Target, a DUF1016 N-terminal domain-containing protein from Micrococcales: MTDSPDLALPSGYTDLLGELKNRVRAARTQAIRTVNSQLIALYWSIGRTILERQEVESWGSGVIGRLADDLRAEFPEMRGLSRSNGPGAFS

Starting design, an 88-residue minibinder: SFKRIFNDFERFNSELLAKKRRGEYIDFEESKRMLLSFIKQVHKYDPSEFVADLIRRVEEAKSVDDLLDVLVDFVPRINLVRLKLKAQ

Folding the sequences together gives this model.
Amino acid sequence: MTDSPDLALPSGYTDLLGELKNRVRAARTQAIRTVNSQLIALYWSIGRTILERQEVESWGSGVIGRLADDLRAEFPEMRGLSRSNGPGAFS
Amino acid sequence: SFKRIFNDFERFNSELLAKKRRGEYIDFEESKRMLLSFIKQVHKYDPSEFVADLIRRVEEAKSVDDLLDVLVDFVPRINLVRLKLKAQ
């Protein structure tokens, strides 16, 4: 049932740990869902800004690629900036 | 044309986010049908497994929150497809 010997831990320890882990996972999932609208708006805004720079200031694909790389380096946890999802289409 | 798809999606996305922010009613079945239509249209321009997976995730969605989770991934992708096509 547990990865640890029961002799070293009080009765019910493994069940409590499992319950607390589940609470943490559920809370993190709900927190992500709460911010999804803001993430959608943010990613839309970033895309619009890049499109405007391409059109108005004639930023070339090399500059836009560098910008995408710099953003990913600063915010590696943000999946909307991930190379595996979309930025590979630039390449 | 992709420009028309993109502009129609912009309107859909803006209206959906505004309703969500205001706490207004969102028709789940209508929103699911519209989002699925947009992603399928984009798939014609980007026939990747990534976009195919977005289609499956919308088909499996059971709530507006599920649709928003798909949008978090779809919005960066439709922007990249738009950028790629304009660079041609």
């Amino acid at each position: 049932m547990t990865d640890s010997p029961d002799l070293a831990l009080p009765s019910g320890y493994t069940d409590l740990l499992g319950e607390l882990k589940n609470r943490v996972r559920a809370a993190r999932t709900q927190a992500i869902r709460t911010v999804n609208s803001q993430l959608i708006a943010l990613y839309w805004s970033i895309g619009r800004t890049i499109l405007e720079r391409q059109e108005v200031e004639s930023w070339g694909s090399g500059v836009i690629g560098r910008l995408a790389d710099d953003l990913r380096a600063e915010f590696p946890e943000m999946r909307g900036l991930s190379r595996s999802n979309g930025p590979g289409a630039f390449s | 044309s992709f420009k028309r798809i993109f502009n129609d999606f912009e309107r859909f996305n803006s209206e959906l986010l505004a309703k969500k922010r205001r706490g207004e009613y969102i028709d789940f079945e209508e929103s699911k049908r519209m989002l699925l239509s947009f992603i399928k249209q984009v798939h014609k321009y980007d026939p990747s497994e990534f976009v195919a997976d977005l289609i499956r995730r919308v088909e499996e969605a059971k709530s507006v929150d599920d649709l928003l989770d798909v949008l978090v991934d779809f919005v960066p992708r439709i922007n990249l497809v738009r950028l790629k096509l304009k660079a041609q």

The site centred on a helical face of the target bearing I40, Y43, W44 and L51, and extended to the stretch from R79 to F90. The binder covered it mainly with helices 1 and 4. All structures and binding outcomes were computed, not measured. Each step was built on, and compared with, the best design so far, called the incumbent.

Step 1 made L71A, D73G and P76K in helix 4. L71 had touched target I40, D73 had formed a salt bridge with target R79, and P76 had rested on target Y43 and G80. On a quick pass, the changes seemed to hurt predicted binding badly. No reliable complex emerged, so contacts could not explain the loss.

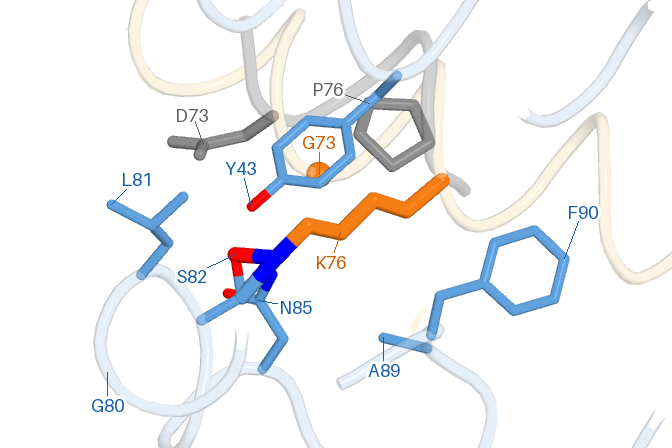
P76K and D73G near target Y43 and G80, with old side chains gray, new ones orange and target residues blue. Here and below, any dashes link polar atoms that lie close in one sampled model; a bond that most other predictions lack is treated as absent in the text.

Step 2 paired F50E with L83F. F50 had lain against target N85, and L83 against target I50 and L51. Following these changes, the target was predicted to be bound about as well as by the incumbent, which stayed. E50 made no lasting contact, while F83 added target G47, Q54 and I64, so loss and gain may have cancelled.

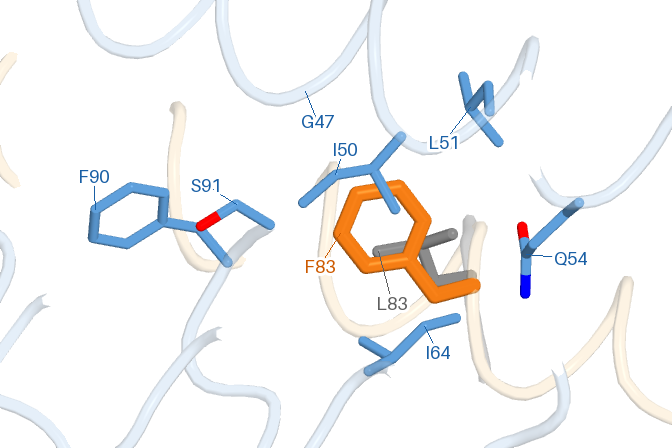
L83F among target G47, I50, L51, Q54 and I64.

Step 3 introduced F9W, E10D and R77Y. F9 and E10 had touched target W44, and R77 had hydrogen-bonded to the target's N85 backbone. Scoring suggested poorer binding. The binder shifted, W9 and D10 only grazed target W44, and Y77 met target G80 and N85 without a hydrogen bond. Looser packing around the target tryptophan probably contributed.

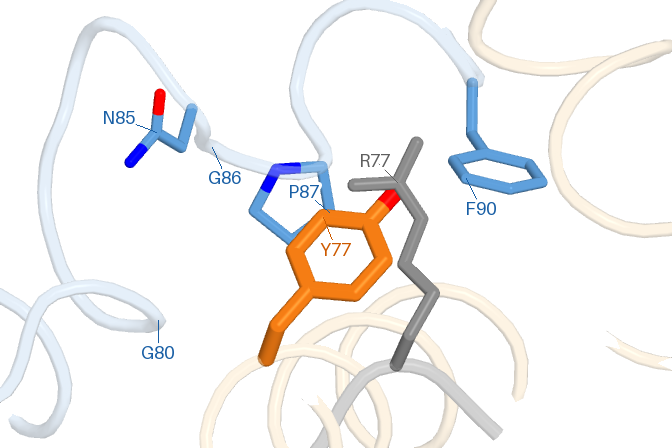
R77Y beside target G80, N85 and G86.

Step 4 tried D66Y, V72Y and R77P. D66 had brushed target R33, V72 had nestled among target N36, L39 and I40, and R77 had met target N85 and G86. The modelled changes appeared to harm binding severely. The binder could not be placed reliably; proline may have distorted helix 4, or tyrosine crowded the valine's niche.

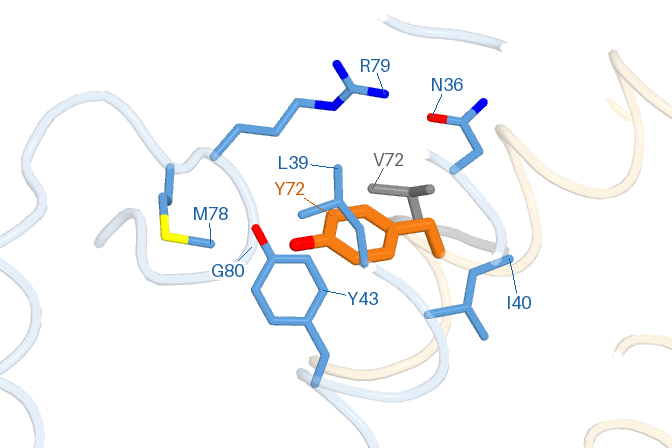
V72Y laid onto the earlier design's pose, near target N36, L39, I40 and Y43.

Step 5 combined E49D, F50S and N79Y. E49 had lacked a stable partner, F50 had touched target N85, and N79 had contacted target W44, G47 and the Y43 backbone. With these changes, the target was expected to be bound better, and the variant became the incumbent. D49 and S50 only skimmed the target near S84, whereas Y79 spread over target W44, G47, R48 and L51, hydrogen-bonding to W44 and the R48 backbone. The binder also shifted, bonding its R77 to the target's G80 backbone. Either the broader packing or the new seating could have helped.

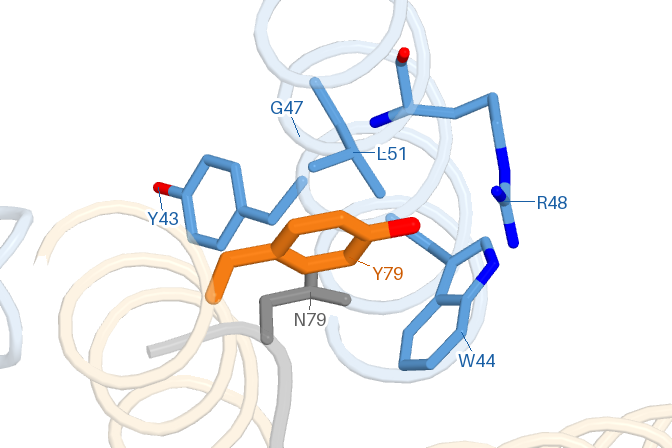
N79Y near target Y43, W44, G47, R48 and L51.

Step 6 made L17I and Y79G. L17 had covered target S37, I40 and A41, and Y79 the patch around target W44. Scoring suggested essentially unchanged binding, and the incumbent stayed. I17 lost target A41 and G79 held no stable contact, although binder R82 reached target L51. The tyrosine ring was apparently dispensable.

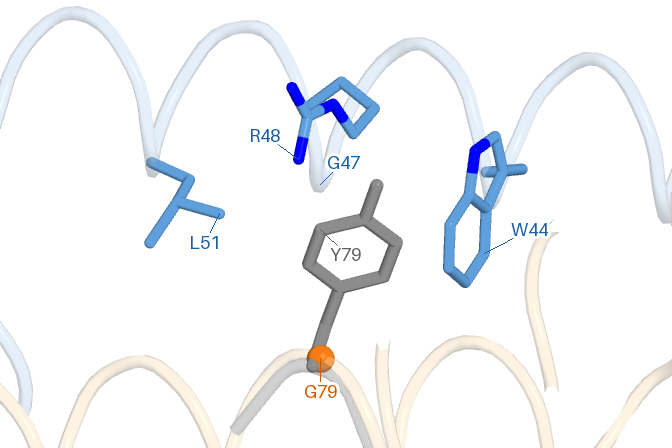
Y79G opposite target W44, G47, R48 and L51.

Step 7 introduced L71F, V81E and A87S. L71 had touched target I40, V81 had grazed target F90, and A87 had rested on target G60 and S61. At a glance, predicted binding suffered greatly. F71 kept its partner, E81 had none, and S87 kept only target S61. These modest losses did not explain the drop; the added bulk or charge may have disturbed the binder's own packing.

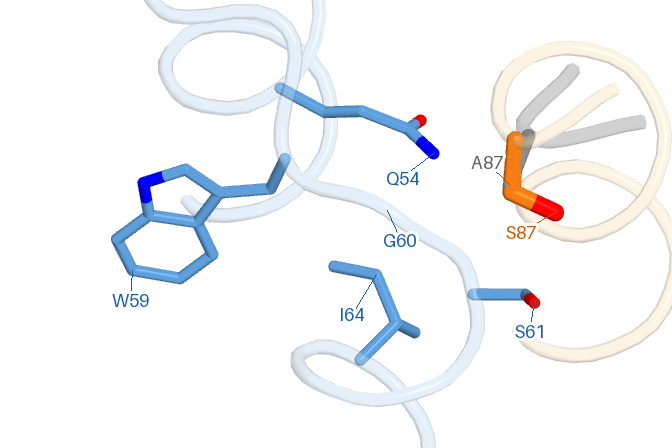
A87S near target G60 and S61.

Step 8 tried P76A, L83F and K84H. P76 had fitted against target Y43, M78, G80 and L81, L83 against target I50, L51, Q54 and I64, and K84 against target I64 and F90. After these changes, the target was predicted to be bound far worse. No dependable pose was found. Since L83F had been tolerated in step 2, P76A or K84H was the likelier cause.

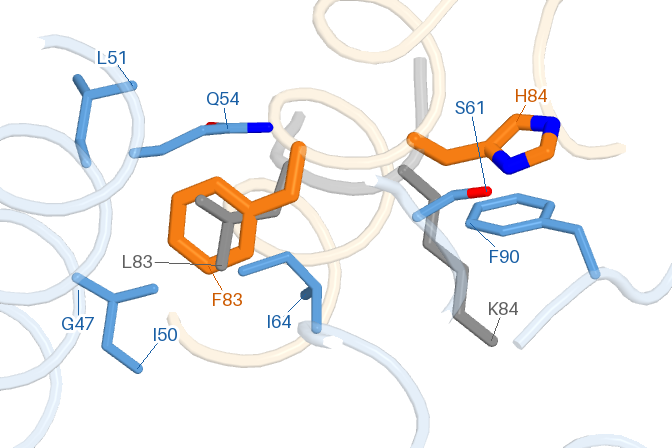
L83F and K84H near target I50, L51, I64 and F90.

Step 9 made D46L, D65W and D66E. Loop residue D46 had touched target F90, D65 had formed a salt bridge with target R33, and D66 had lacked a regular partner. Scoring pointed to much poorer binding. Neither L46 nor E66 engaged the target, and W65 lay on target R33 without pairing its charge. Binder R77 also lost its bond to target G80. The missing polar contacts plausibly mattered, although others formed elsewhere.

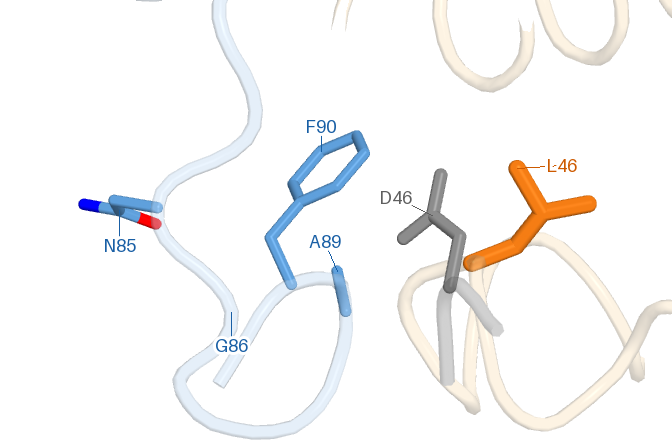
D46L near target A89 and F90.

Step 10 paired S63D with L83S. Loop residue S63 had made no lasting contact, while L83 had occupied the pocket lined by target I50, L51 and I64. The pair seemed to hurt binding in the model. D63 gained a salt bridge to target R33, but S83 only hydrogen-bonded to target Q54. Emptying the hydrophobic pocket probably outweighed the new charge pair.

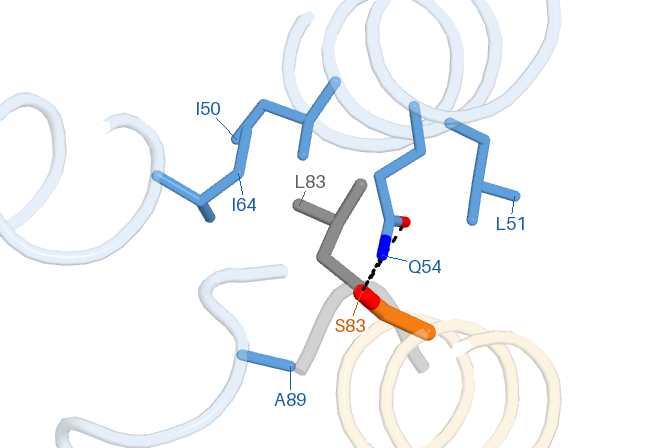
L83S among target I50, L51, Q54 and I64.

Step 11 introduced V72K and K86M. V72 had touched target N36, L39, I40 and Y43, and K86 had met target L51 and formed a salt bridge with target E55. Following the changes, expected binding roughly matched that of the incumbent, which was retained. K72 kept all but target I40, and M86 lay on target L51 and Q54. Lysine's flexible stem could apparently stand in for valine, and the salt bridge seemed inessential.

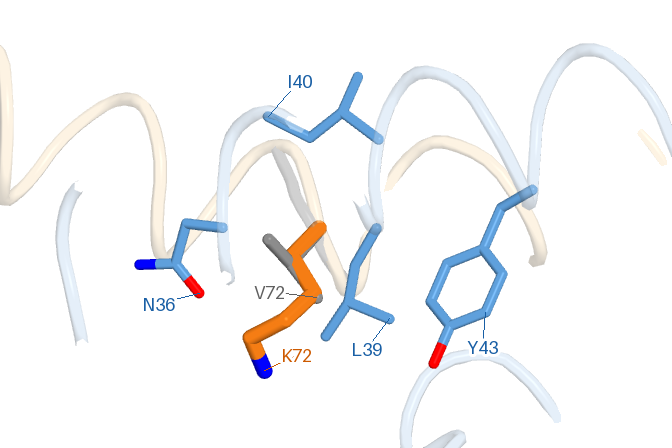
V72K beside target N36, L39, I40 and Y43.

Step 12 made E10K and R77N. E10 had leaned on target W44, and R77 had hydrogen-bonded to the target backbone at G80 and S82. Scoring suggested far weaker binding. K10 still touched target W44 and N77 target G80, but the backbone bonds vanished. Asparagine may have been too short to make them, and K10 may have been repelled by target R48.

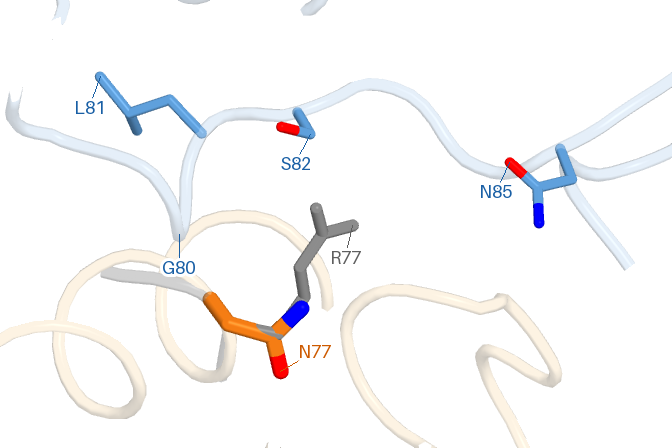
R77N near target G80, L81 and S82.

Step 13 combined F6W and L83T. F6 had touched target W44, and L83 had filled the pocket around target I50 and I64. On a quick reading, predicted binding fell sharply. The binder moved and W6 added target L51, while T83 kept only target L51 and Q54. Like serine, threonine probably underfilled the pocket, though the bulkier W6 may have shared the blame.

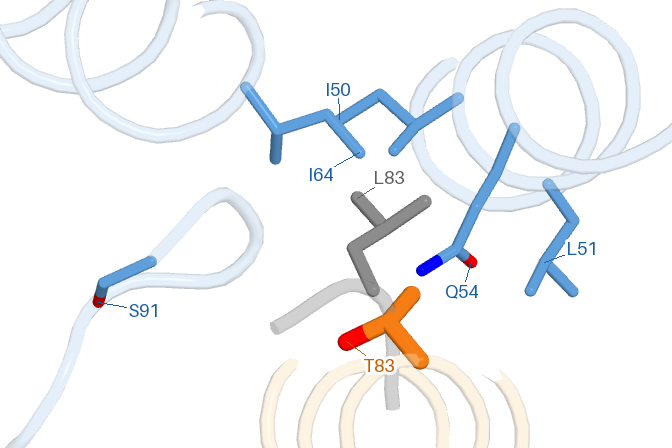
L83T among target I50, L51, Q54 and I64.

Step 14 tried S50T, V72F and Y79Q. S50 had skimmed target S82 and S84, V72 had sat by target L39 and I40, and Y79 had spanned target W44 to L51. With these changes, the target was predicted to be bound much less well. T50 and F72 gained contacts, but Q79 lost target R48 and L51, and binder P76 left target Y43 and G80. Because even glycine had been tolerated at position 79, wedging by F72 was the likelier explanation.

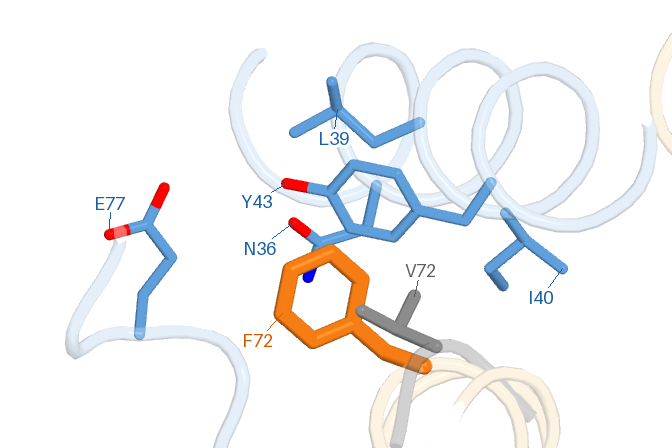
V72F near target N36, L39, I40, Y43 and E77.

Step 15 made S50F, Y79V and K84F. S50 had lain loosely by target S82 and S84, Y79 across the target's W44 patch, and K84 against target I64 and F90. Scoring suggested better binding, and all three changes were carried forward. F50 reached target R79 and G80, V79 retained target W44, G47 and L51, and F84 met target S61, I64 and F90. Binder D73 regained its salt bridge to target R79. A ring probably suited the nonpolar surroundings of position 84 better than lysine, but no change was tested alone.

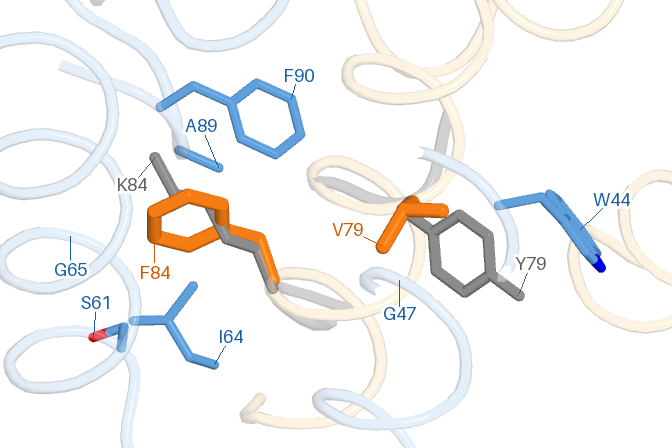
Y79V and K84F near target W44, G47, S61, I64 and F90.

Step 16 introduced N13I and K20E in helix 1. N13 had only brushed target I40 and W44, as K20 had target S37. The pair appeared to help modelled binding, and the variant became the incumbent. I13 settled against target I40 and W44, while E20 touched target S37 and formed a salt bridge with target R33. Nonpolar cover and a complementary charge could each have contributed.

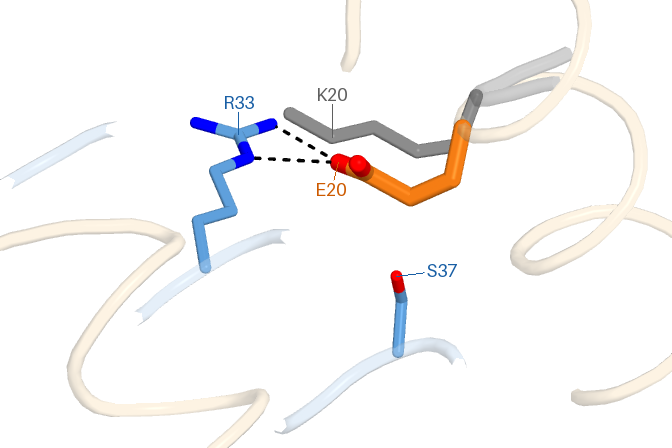
K20E beside target R33 and S37.

Step 17 combined D73N, R77H and A87L. D73 had paired with target R79, R77 had bonded to target G80 and S82, and A87 had touched target G60 and S61. Afterwards, the target was expected to be bound about equally well, and the incumbent stayed. N73 lost the salt bridge, L87 added target Q54, and H77 kept the backbone bond to target G80. That bond may explain why this variant fared better than the one carrying N77.

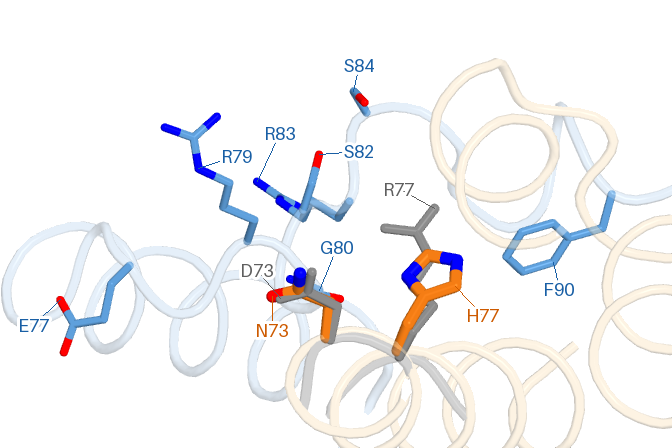
R77H and D73N near target E77, R79, G80 and S82.

Step 18 made L83W and F84L. L83 had contacted target I50, L51, Q54 and I64, and F84 target S61, I64 and F90. Scoring indicated little change in binding, and neither was adopted. W83 reached further, to target I46, G47 and L67, and L84 kept the old partners and added target P87. Once leucine filled the pocket at position 83, extra bulk apparently offered little.

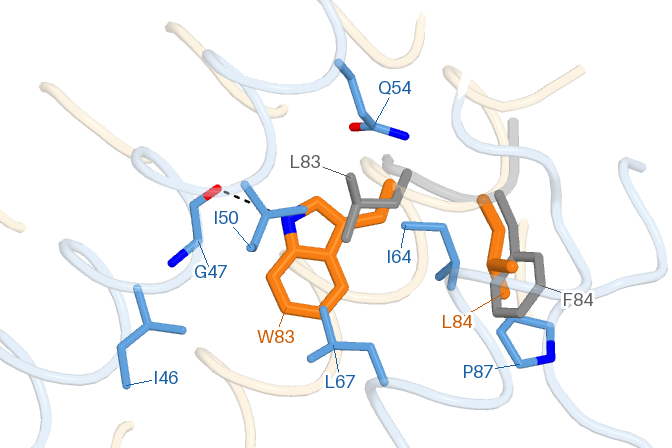
L83W and F84L near target I46, I50, I64, L67 and P87.

The best design overall came from step 16 and was predicted to bind far better than the start, with a confidently modelled interface. It carried N13I, K20E, E49D, N79V and K84F, position 50 having returned to phenylalanine.

Final design: SFKRIFNDFERFISELLAKERRGEYIDFEESKRMLLSFIKQVHKYDPSDFVADLIRRVEEAKSVDDLLDVLVDFVPRIVLVRLFLKAQ

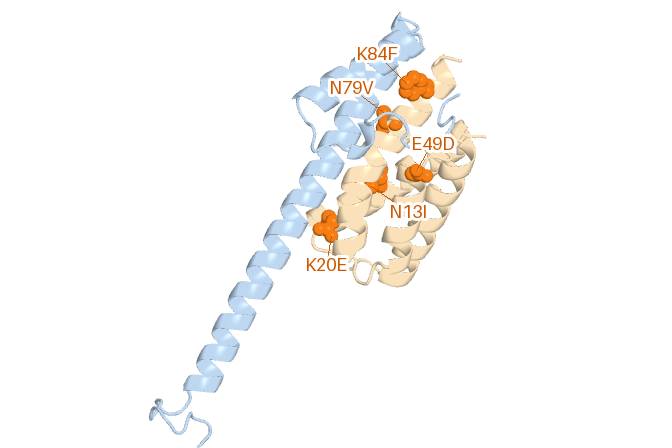
The final complex, with the target pale blue, the binder pale orange and side chains differing from the start as orange spheres.

The predictions favored a nonpolar binder face over target I40, Y43, W44 and L51, supplied by F6, F9, I13 and L17 in helix 1 and L68, L71, V72, V75, P76 and V79 in helix 4. They also favored leucine or a larger hydrophobic residue at binder position 83, and phenylalanine or leucine at 84, facing target I64 and F90. Around this core, the preferred design set acidic E20 and D65 against target R33 and E10 against target R48, while binder position 77 did best with arginine or histidine bonded to the target's G80 backbone. Binder position 79 was permissive, and the salt bridges from 73 and 86 appeared optional. The binder changes to avoid, each seen only alongside others, were small polar residues at 83, aromatic rings at 72, replacement of E10, L71 or P76, and side chains at 77 that gave up the backbone bond.